Interviewer: The target is histone H1 from Actinomycetota: MTGRADEIVERLSVISDEIADLAIDSIREALRSGATARPAAEKRLTQARRAVEKAVDLLRGVEDEAANNG

The starting binder is this nanobody: QVQLQESGGGLVQAGGSLRLSCAASEHPRSIKVLGWFRQAPGKEREFVAAIRWFSGNTYYADSVKGRFTISRDNAKRTQYLQMSSLKPEDTAVYYCAAGGPADFEYNPDEVAYWGQGTQVTVSS

Predicted structure:
Amino acid sequence: MTGRADEIVERLSVISDEIADLAIDSIREALRSGATARPAAEKRLTQARRAVEKAVDLLRGVEDEAANNG
Amino acid sequence: QVQLQESGGGLVQAGGSLRLSCAASEHPRSIKVLGWFRQAPGKEREFVAAIRWFSGNTYYADSVKGRFTISRDNAKRTQYLQMSSLKPEDTAVYYCAAGGPADFEYNPDEVAYWGQGTQVTVSS
Repeated sequence: MTGRADEIVERLSVISDEIADLAIDSIREALRSGATARPAAEKRLTQARRAVEKAVDLLRGVEDEAANNG
Repeated sequence: QVQLQESGGGLVQAGGSLRLSCAASEHPRSIKVLGWFRQAPGKEREFVAAIRWFSGNTYYADSVKGRFTISRDNAKRTQYLQMSSLKPEDTAVYYCAAGGPADFEYNPDEVAYWGQGTQVTVSS
């Protein structure tokens, strides 16, 4: 039985990948402009991606508990 | 643990094509990025290509862009590198890689698992 939590985990995992792509884009833009330091935008995007990954982990914990009880 | 096994390397004439495969023994949830690196004699290992597991977005080093295509088959836990228009400069040992969640191009330390390597030799 595929639950709504599984669907949400999948959508969040794709979003996490897309945020990682935005972080790459910020690095590429910084390199094109001659920067030598990690851009502030990249740092914020990485923090956002990590927050999404934590949400995924928590949702998988809910699924694991449901599977053990079922 | 995760074991990565490359296949498909060999000798090919310039202008030719090869398809590399890399099968994984398992796929832990921490693996978000699959990719390939290569190392020519006397050079450092360099990024070639990567694909994100969930989105499927692909990335290529400038030197291979337009000639190489990375793909994956999630059901088989296998990634592929299609190499076309091969040049003698592509001669190297090719390593498959798995890891993430950051990219492999600017963050190669994100690789968690390496294959043993497969030789690709492009003769002129």

Designer: All structures and outcomes here are computed, so they describe predicted interface quality, with no experiment behind them.

Interviewer: Numbering sequentially along each chain, the first step is Y106S in the binder's CDR3. What happens?

Designer: Y106 rests against the target's I27, R28 and L31. The change comes out level in the prediction, so the starting design remains the parent sequence. Serine makes no lasting contact, while the binder's R29 gains a salt bridge to target E53. The ring's packing appears dispensable.

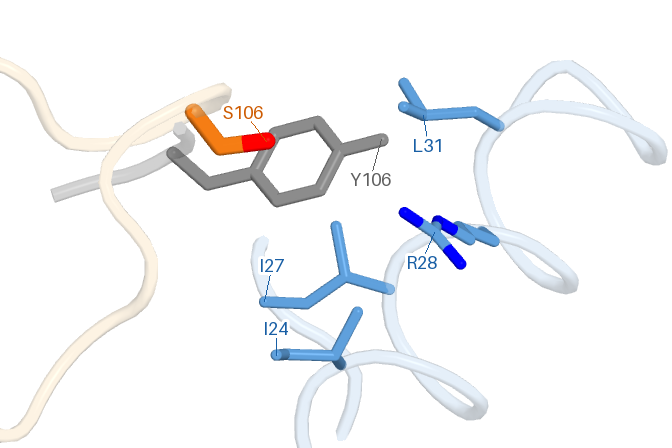
Y106S beside target I24, I27, R28 and L31, with the old side chain gray, the new one orange and target residues blue. Here and below, any dashes link polar atoms that lie close in one sampled model; only those that persist from model to model count as bonds in the text.

Interviewer: What about R52E, in CDR2?

Designer: R52 lies against the target's D17 and A20 and forms a salt bridge with D21. Glutamate comes out behind in the prediction and is dropped. The binder cannot be placed reliably, plausibly because a negative charge now faces acidic residues.

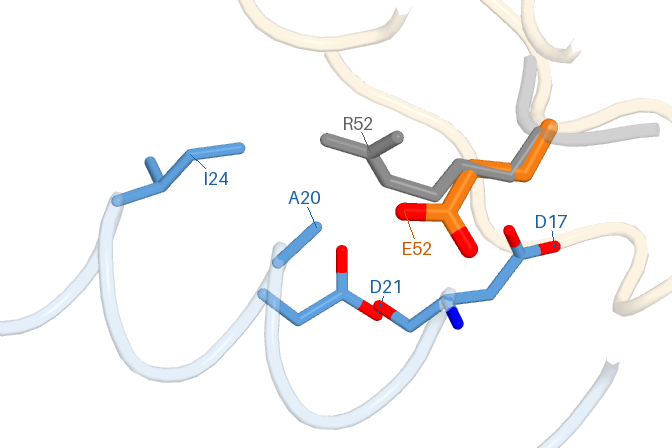
R52E, overlaid on the parent's pose, with target D17, A20, D21 and I24.

Interviewer: How does R29P fare in CDR1?

Designer: R29 pairs with the target's D64 and leans on R60, despite their shared positive charge. The prediction puts proline about even, and arginine stays. The variant's pose is uncertain, so contacts cannot explain the tie.

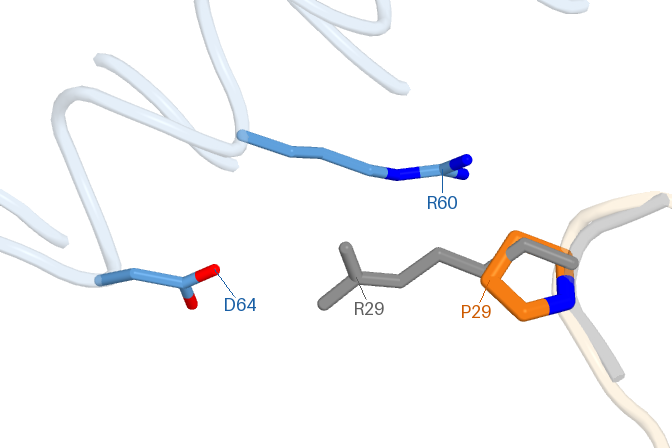
R29P with target R60 and D64.

Interviewer: And Y106K, back in CDR3?

Designer: This again removes the ring lying on target I27, R28 and L31. It comes out level and is not kept. Lysine finds no steady partner, but elsewhere the binder's R29 hydrogen-bonds to target S13, its R52 packs against target D21, and its D103 pairs with target R28. Those gains may offset the lost packing, or the ring may simply contribute little.

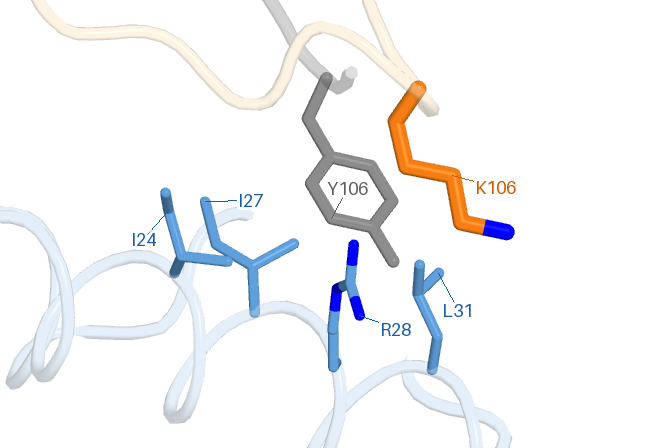
Y106K with target I24, I27, R28 and L31.

Interviewer: What does R52G do?

Designer: It removes the CDR2 side chain that reaches the target's D17, A20 and D21. The variant falls behind in the prediction, so R52 remains. No dependable pose emerges. Since glycine adds no negative charge, losing arginine's own contacts seems to be enough to hurt.

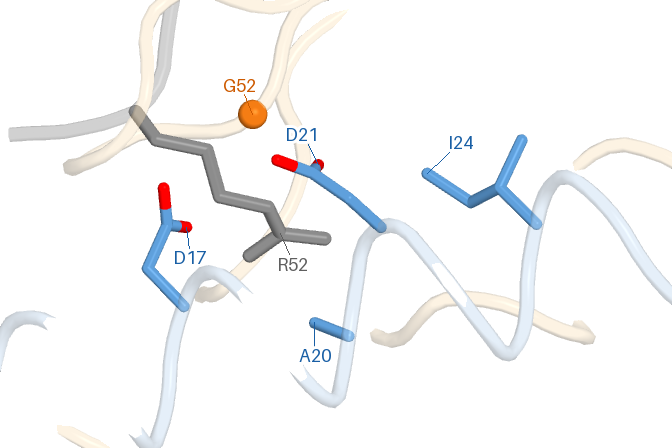
R52G with target D17, A20, D21 and I24.

Interviewer: The next step is P101M, in CDR3. How does it compare?

Designer: P101 sits against the target's R49. Methionine comes out ahead in the prediction and joins the parent sequence. It packs against target R49 and R50, and its backbone hydrogen-bonds to R49. A longer, flexible side chain can lie along the hydrocarbon stems of arginines, and removing proline may let the backbone settle better. That apparently outweighs the binder's R52 now sitting near the like-charged target R49.

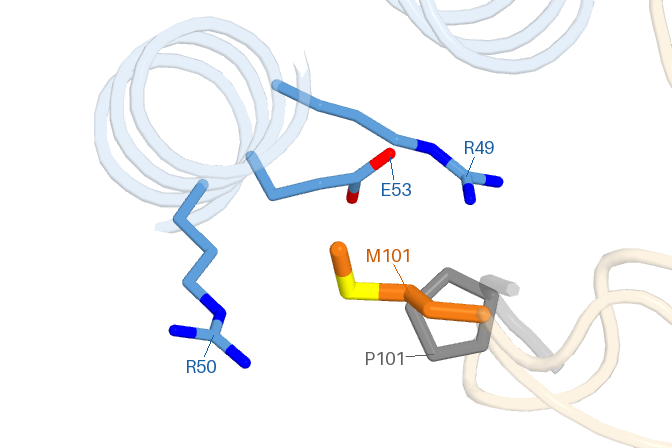
P101M with target R49, R50 and E53.

Interviewer: On that parent sequence, what about R29G?

Designer: Here the CDR1 arginine still leans on the target's R60. Glycine comes out behind and is discarded, with no reliable pose to inspect. Because proline was tolerated earlier, the cost may come from a looser loop more than from the missing charge.

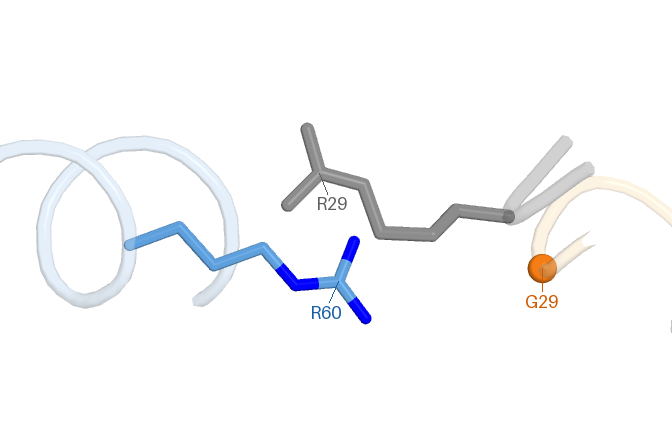
R29G with target R60.

Interviewer: And Y59T, in CDR2?

Designer: Y59 hydrogen-bonds to the target's D21 and packs against D21, I24 and R28. The two designs come out roughly tied, and tyrosine stays. The shorter threonine only grazes target R28, which suggests that tyrosine's contacts are not essential.

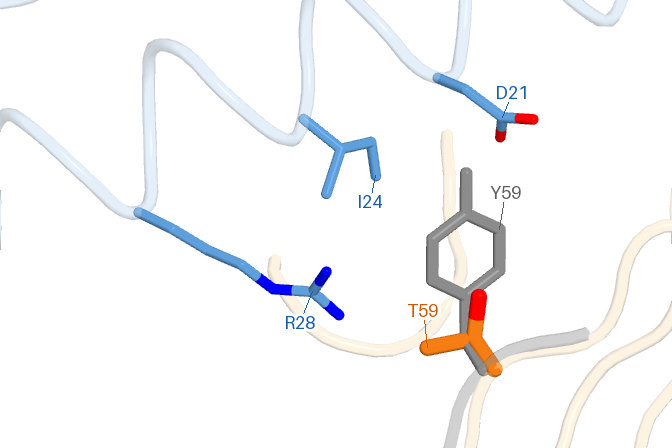
Y59T with target D21, I24 and R28.

Interviewer: What happens with R52S?

Designer: R52 still covers the target's D17 and A20 and pairs with D21, close to R49. Serine comes out far behind in the prediction, leaving the parent sequence unchanged. Its placement is unresolved. A small hydroxyl group presumably supplies neither the reach nor the positive charge suited to this acidic patch, a shortcoming shared with glycine and glutamate.

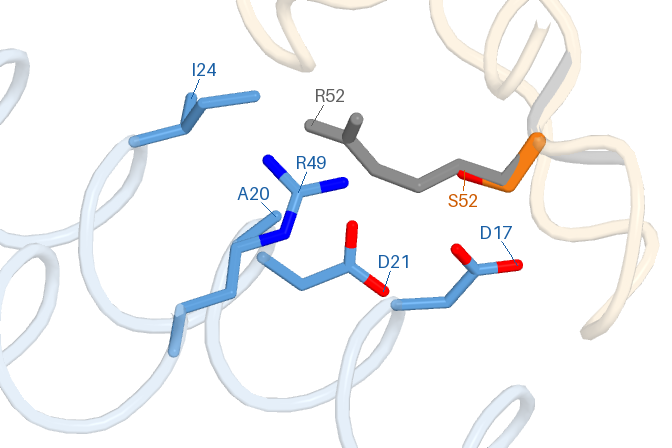
R52S, overlaid on the parent's pose, with target D17, A20, D21, I24 and R49.

Interviewer: How about K32R, in CDR1?

Designer: K32 forms a salt bridge with the target's E53. The prediction puts arginine ahead, and it is carried forward. It bridges to both target D17 and E53, while the binder's R29 gains a hydrogen bond to target S13. Arginine's broad guanidinium group can span acidic partners more readily than lysine's amine, which probably compensates for its closeness to target R49.

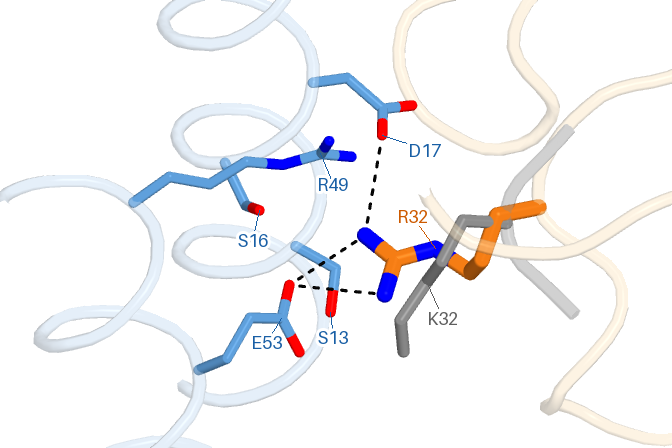
K32R with target S13, S16, D17, R49 and E53.

Interviewer: What does F54R do in CDR2?

Designer: F54 lies across the target's E10, S13 and V14, and its backbone hydrogen-bonds to D17. This change lands far behind in the prediction and is dropped. There is no trustworthy pose. Despite the acidic neighbours, this patch of helix may need a flat ring more than a flexible positive side chain.

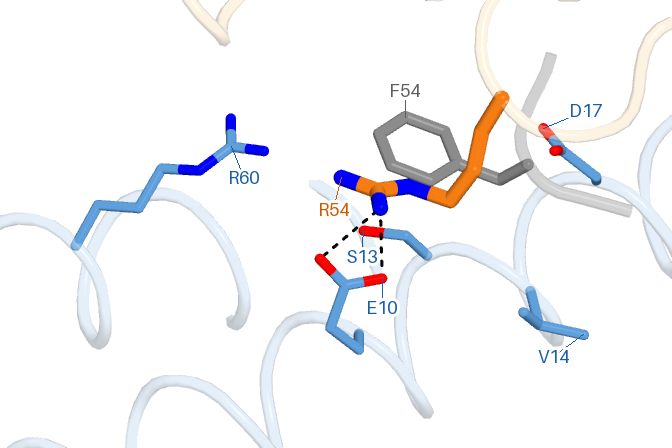
F54R with target E10, S13, V14, D17 and R60.

Interviewer: And N57S, in the same loop?

Designer: N57 touches the target's D21 and hydrogen-bonds to it. Serine comes out ahead and enters the parent sequence. It keeps the hydrogen bond without the packing. A smaller donor may fit more easily beside the binder's R52 and Y59, which share that aspartate, though the contacts alone do not explain the gain.

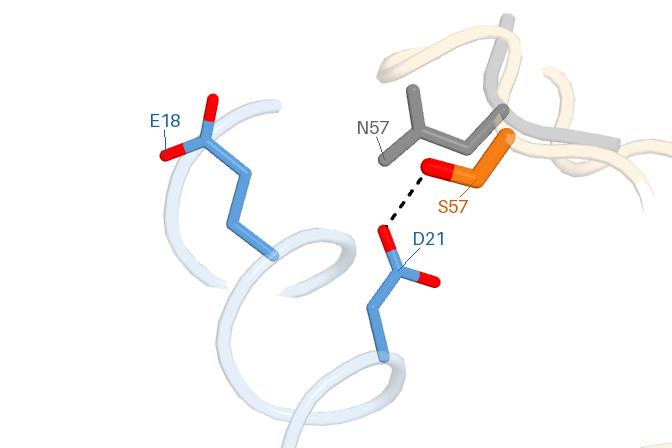
N57S with target E18 and D21.

Interviewer: Where does Y59E end up?

Designer: In this parent sequence, Y59 hydrogen-bonds to target D21 and rests on I24. Glutamate comes out about even and is not adopted. It forms a salt bridge with target R28 but sits near the negative D21, so attraction and repulsion may cancel. Together with the threonine result, this suggests a tolerant position.

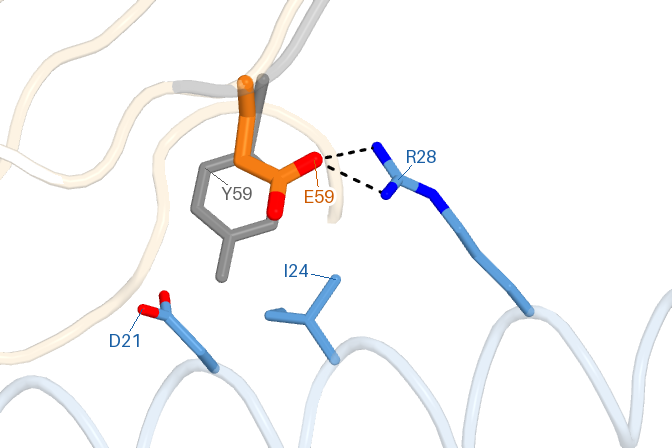
Y59E with target D21, I24 and R28.

Interviewer: What about S55G, also in CDR2?

Designer: S55 nestles against the target's D17 and hydrogen-bonds to it through the backbone. Glycine comes out far behind in the prediction, so serine stays. The variant has no well-defined placement. Removing the side chain may both cost packing and loosen the stretch of backbone that holds target D17.

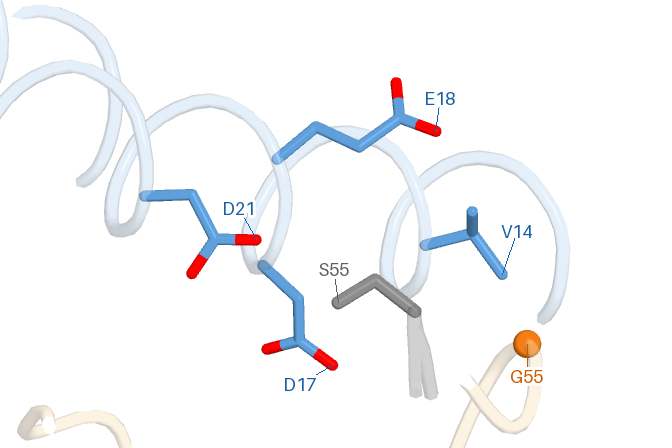
S55G with target V14, D17, E18 and D21.

Interviewer: How does F54I compare?

Designer: The phenylalanine covers target E10, S13 and V14, with its backbone bonded to D17. Isoleucine falls far behind and is set aside. It still touches target S13 and V14, but the E10 contact and the D17 bond disappear, as does the bond from binder R29 to target S13. Hydrophobicity alone seems insufficient, and a side chain that branches near the backbone may disturb the loop.

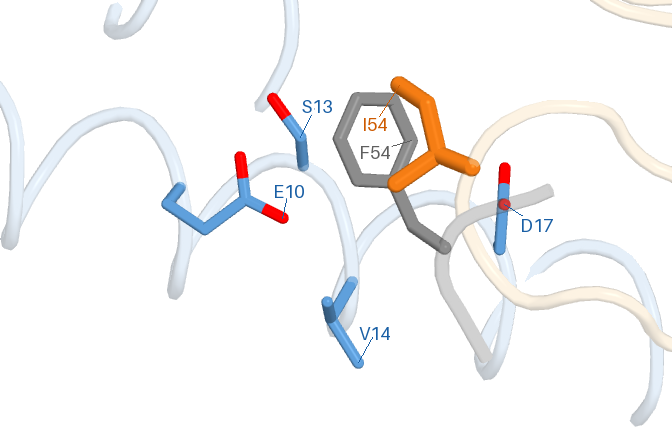
F54I with target E10, S13, V14 and D17.

Interviewer: And F54Y?

Designer: This replaces the same ring over target E10, S13 and V14, next to D17. Tyrosine comes out level in the prediction, and phenylalanine is retained. The packing and the backbone bond to target D17 both survive, although binder R29 again loses its bond to target S13. That points to aromatic shape as what matters, and makes the R29 bond an unlikely explanation for isoleucine's result.

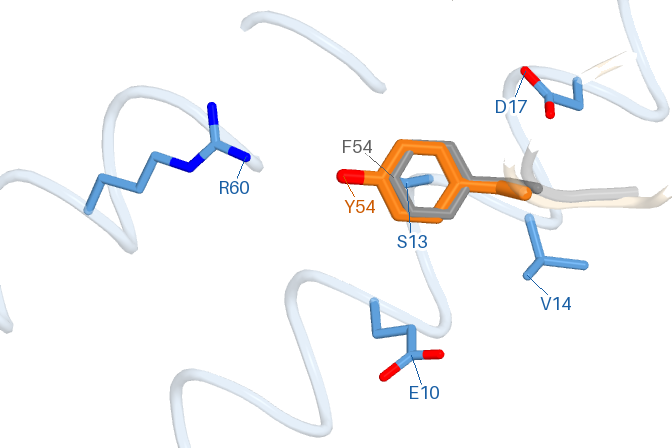
F54Y with target E10, S13, V14, D17 and R60.

Interviewer: What happens with S55A?

Designer: S55 has its packing and backbone hydrogen bond with the target's D17. Alanine comes out ahead in the prediction and is kept. Both contacts persist, so they do not account for the gain. Set beside glycine, the result suggests that a small side chain steadies the loop and that the hydroxyl is unnecessary.

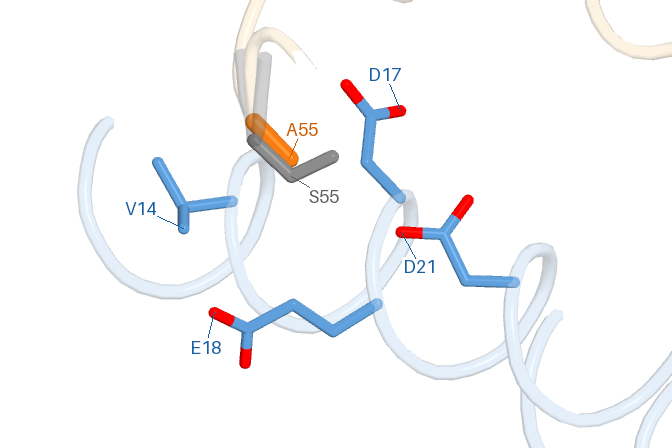
S55A with target V14, D17, E18 and D21.

Interviewer: Which design is best overall?

Designer: The one carrying K32R, S55A, N57S and P101M. It comes out far ahead of the start in the prediction, with moderate confidence in the modelled interface. Its sequence is: QVQLQESGGGLVQAGGSLRLSCAASEHPRSIRVLGWFRQAPGKEREFVAAIRWFAGSTYYADSVKGRFTISRDNAKRTQYLQMSSLKPEDTAVYYCAAGGMADFEYNPDEVAYWGQGTQVTVSS

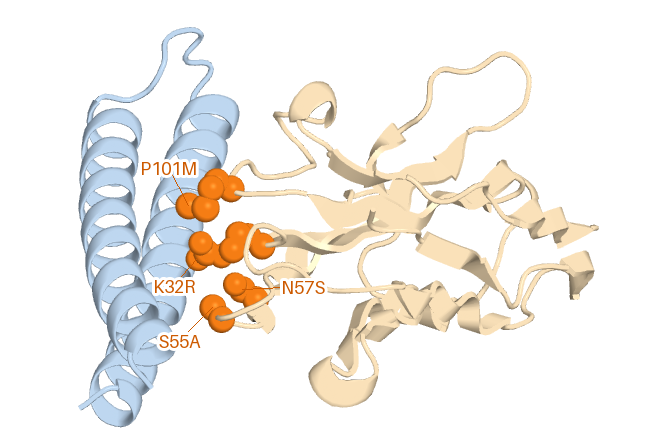
The whole final complex, with the target pale blue, the binder pale orange and the side chains that differ from the start as orange spheres.

Interviewer: So what does this target want from a binder?

Designer: The predictions favor a binder built around the acidic D17, D21 and E53 on the target's helices. Arginine at binder position 52 pairs with target D21, and arginine at 32 spans target D17 and E53. In CDR2, they favor an aromatic ring at 54 over target E10, S13 and V14, followed by alanine at 55, with both backbones bonded to target D17. A small hydrogen-bond donor at binder position 57 suits target D21, and methionine at 101 suits target R49.

Binder positions 59 and 106 touch the target but tolerate the replacements tried, so a visible contact need not be an important one. The changes to avoid, by these predictions, are removing or reversing the charge at binder position 52, giving up the ring at 54, and putting glycine at 29 or 55.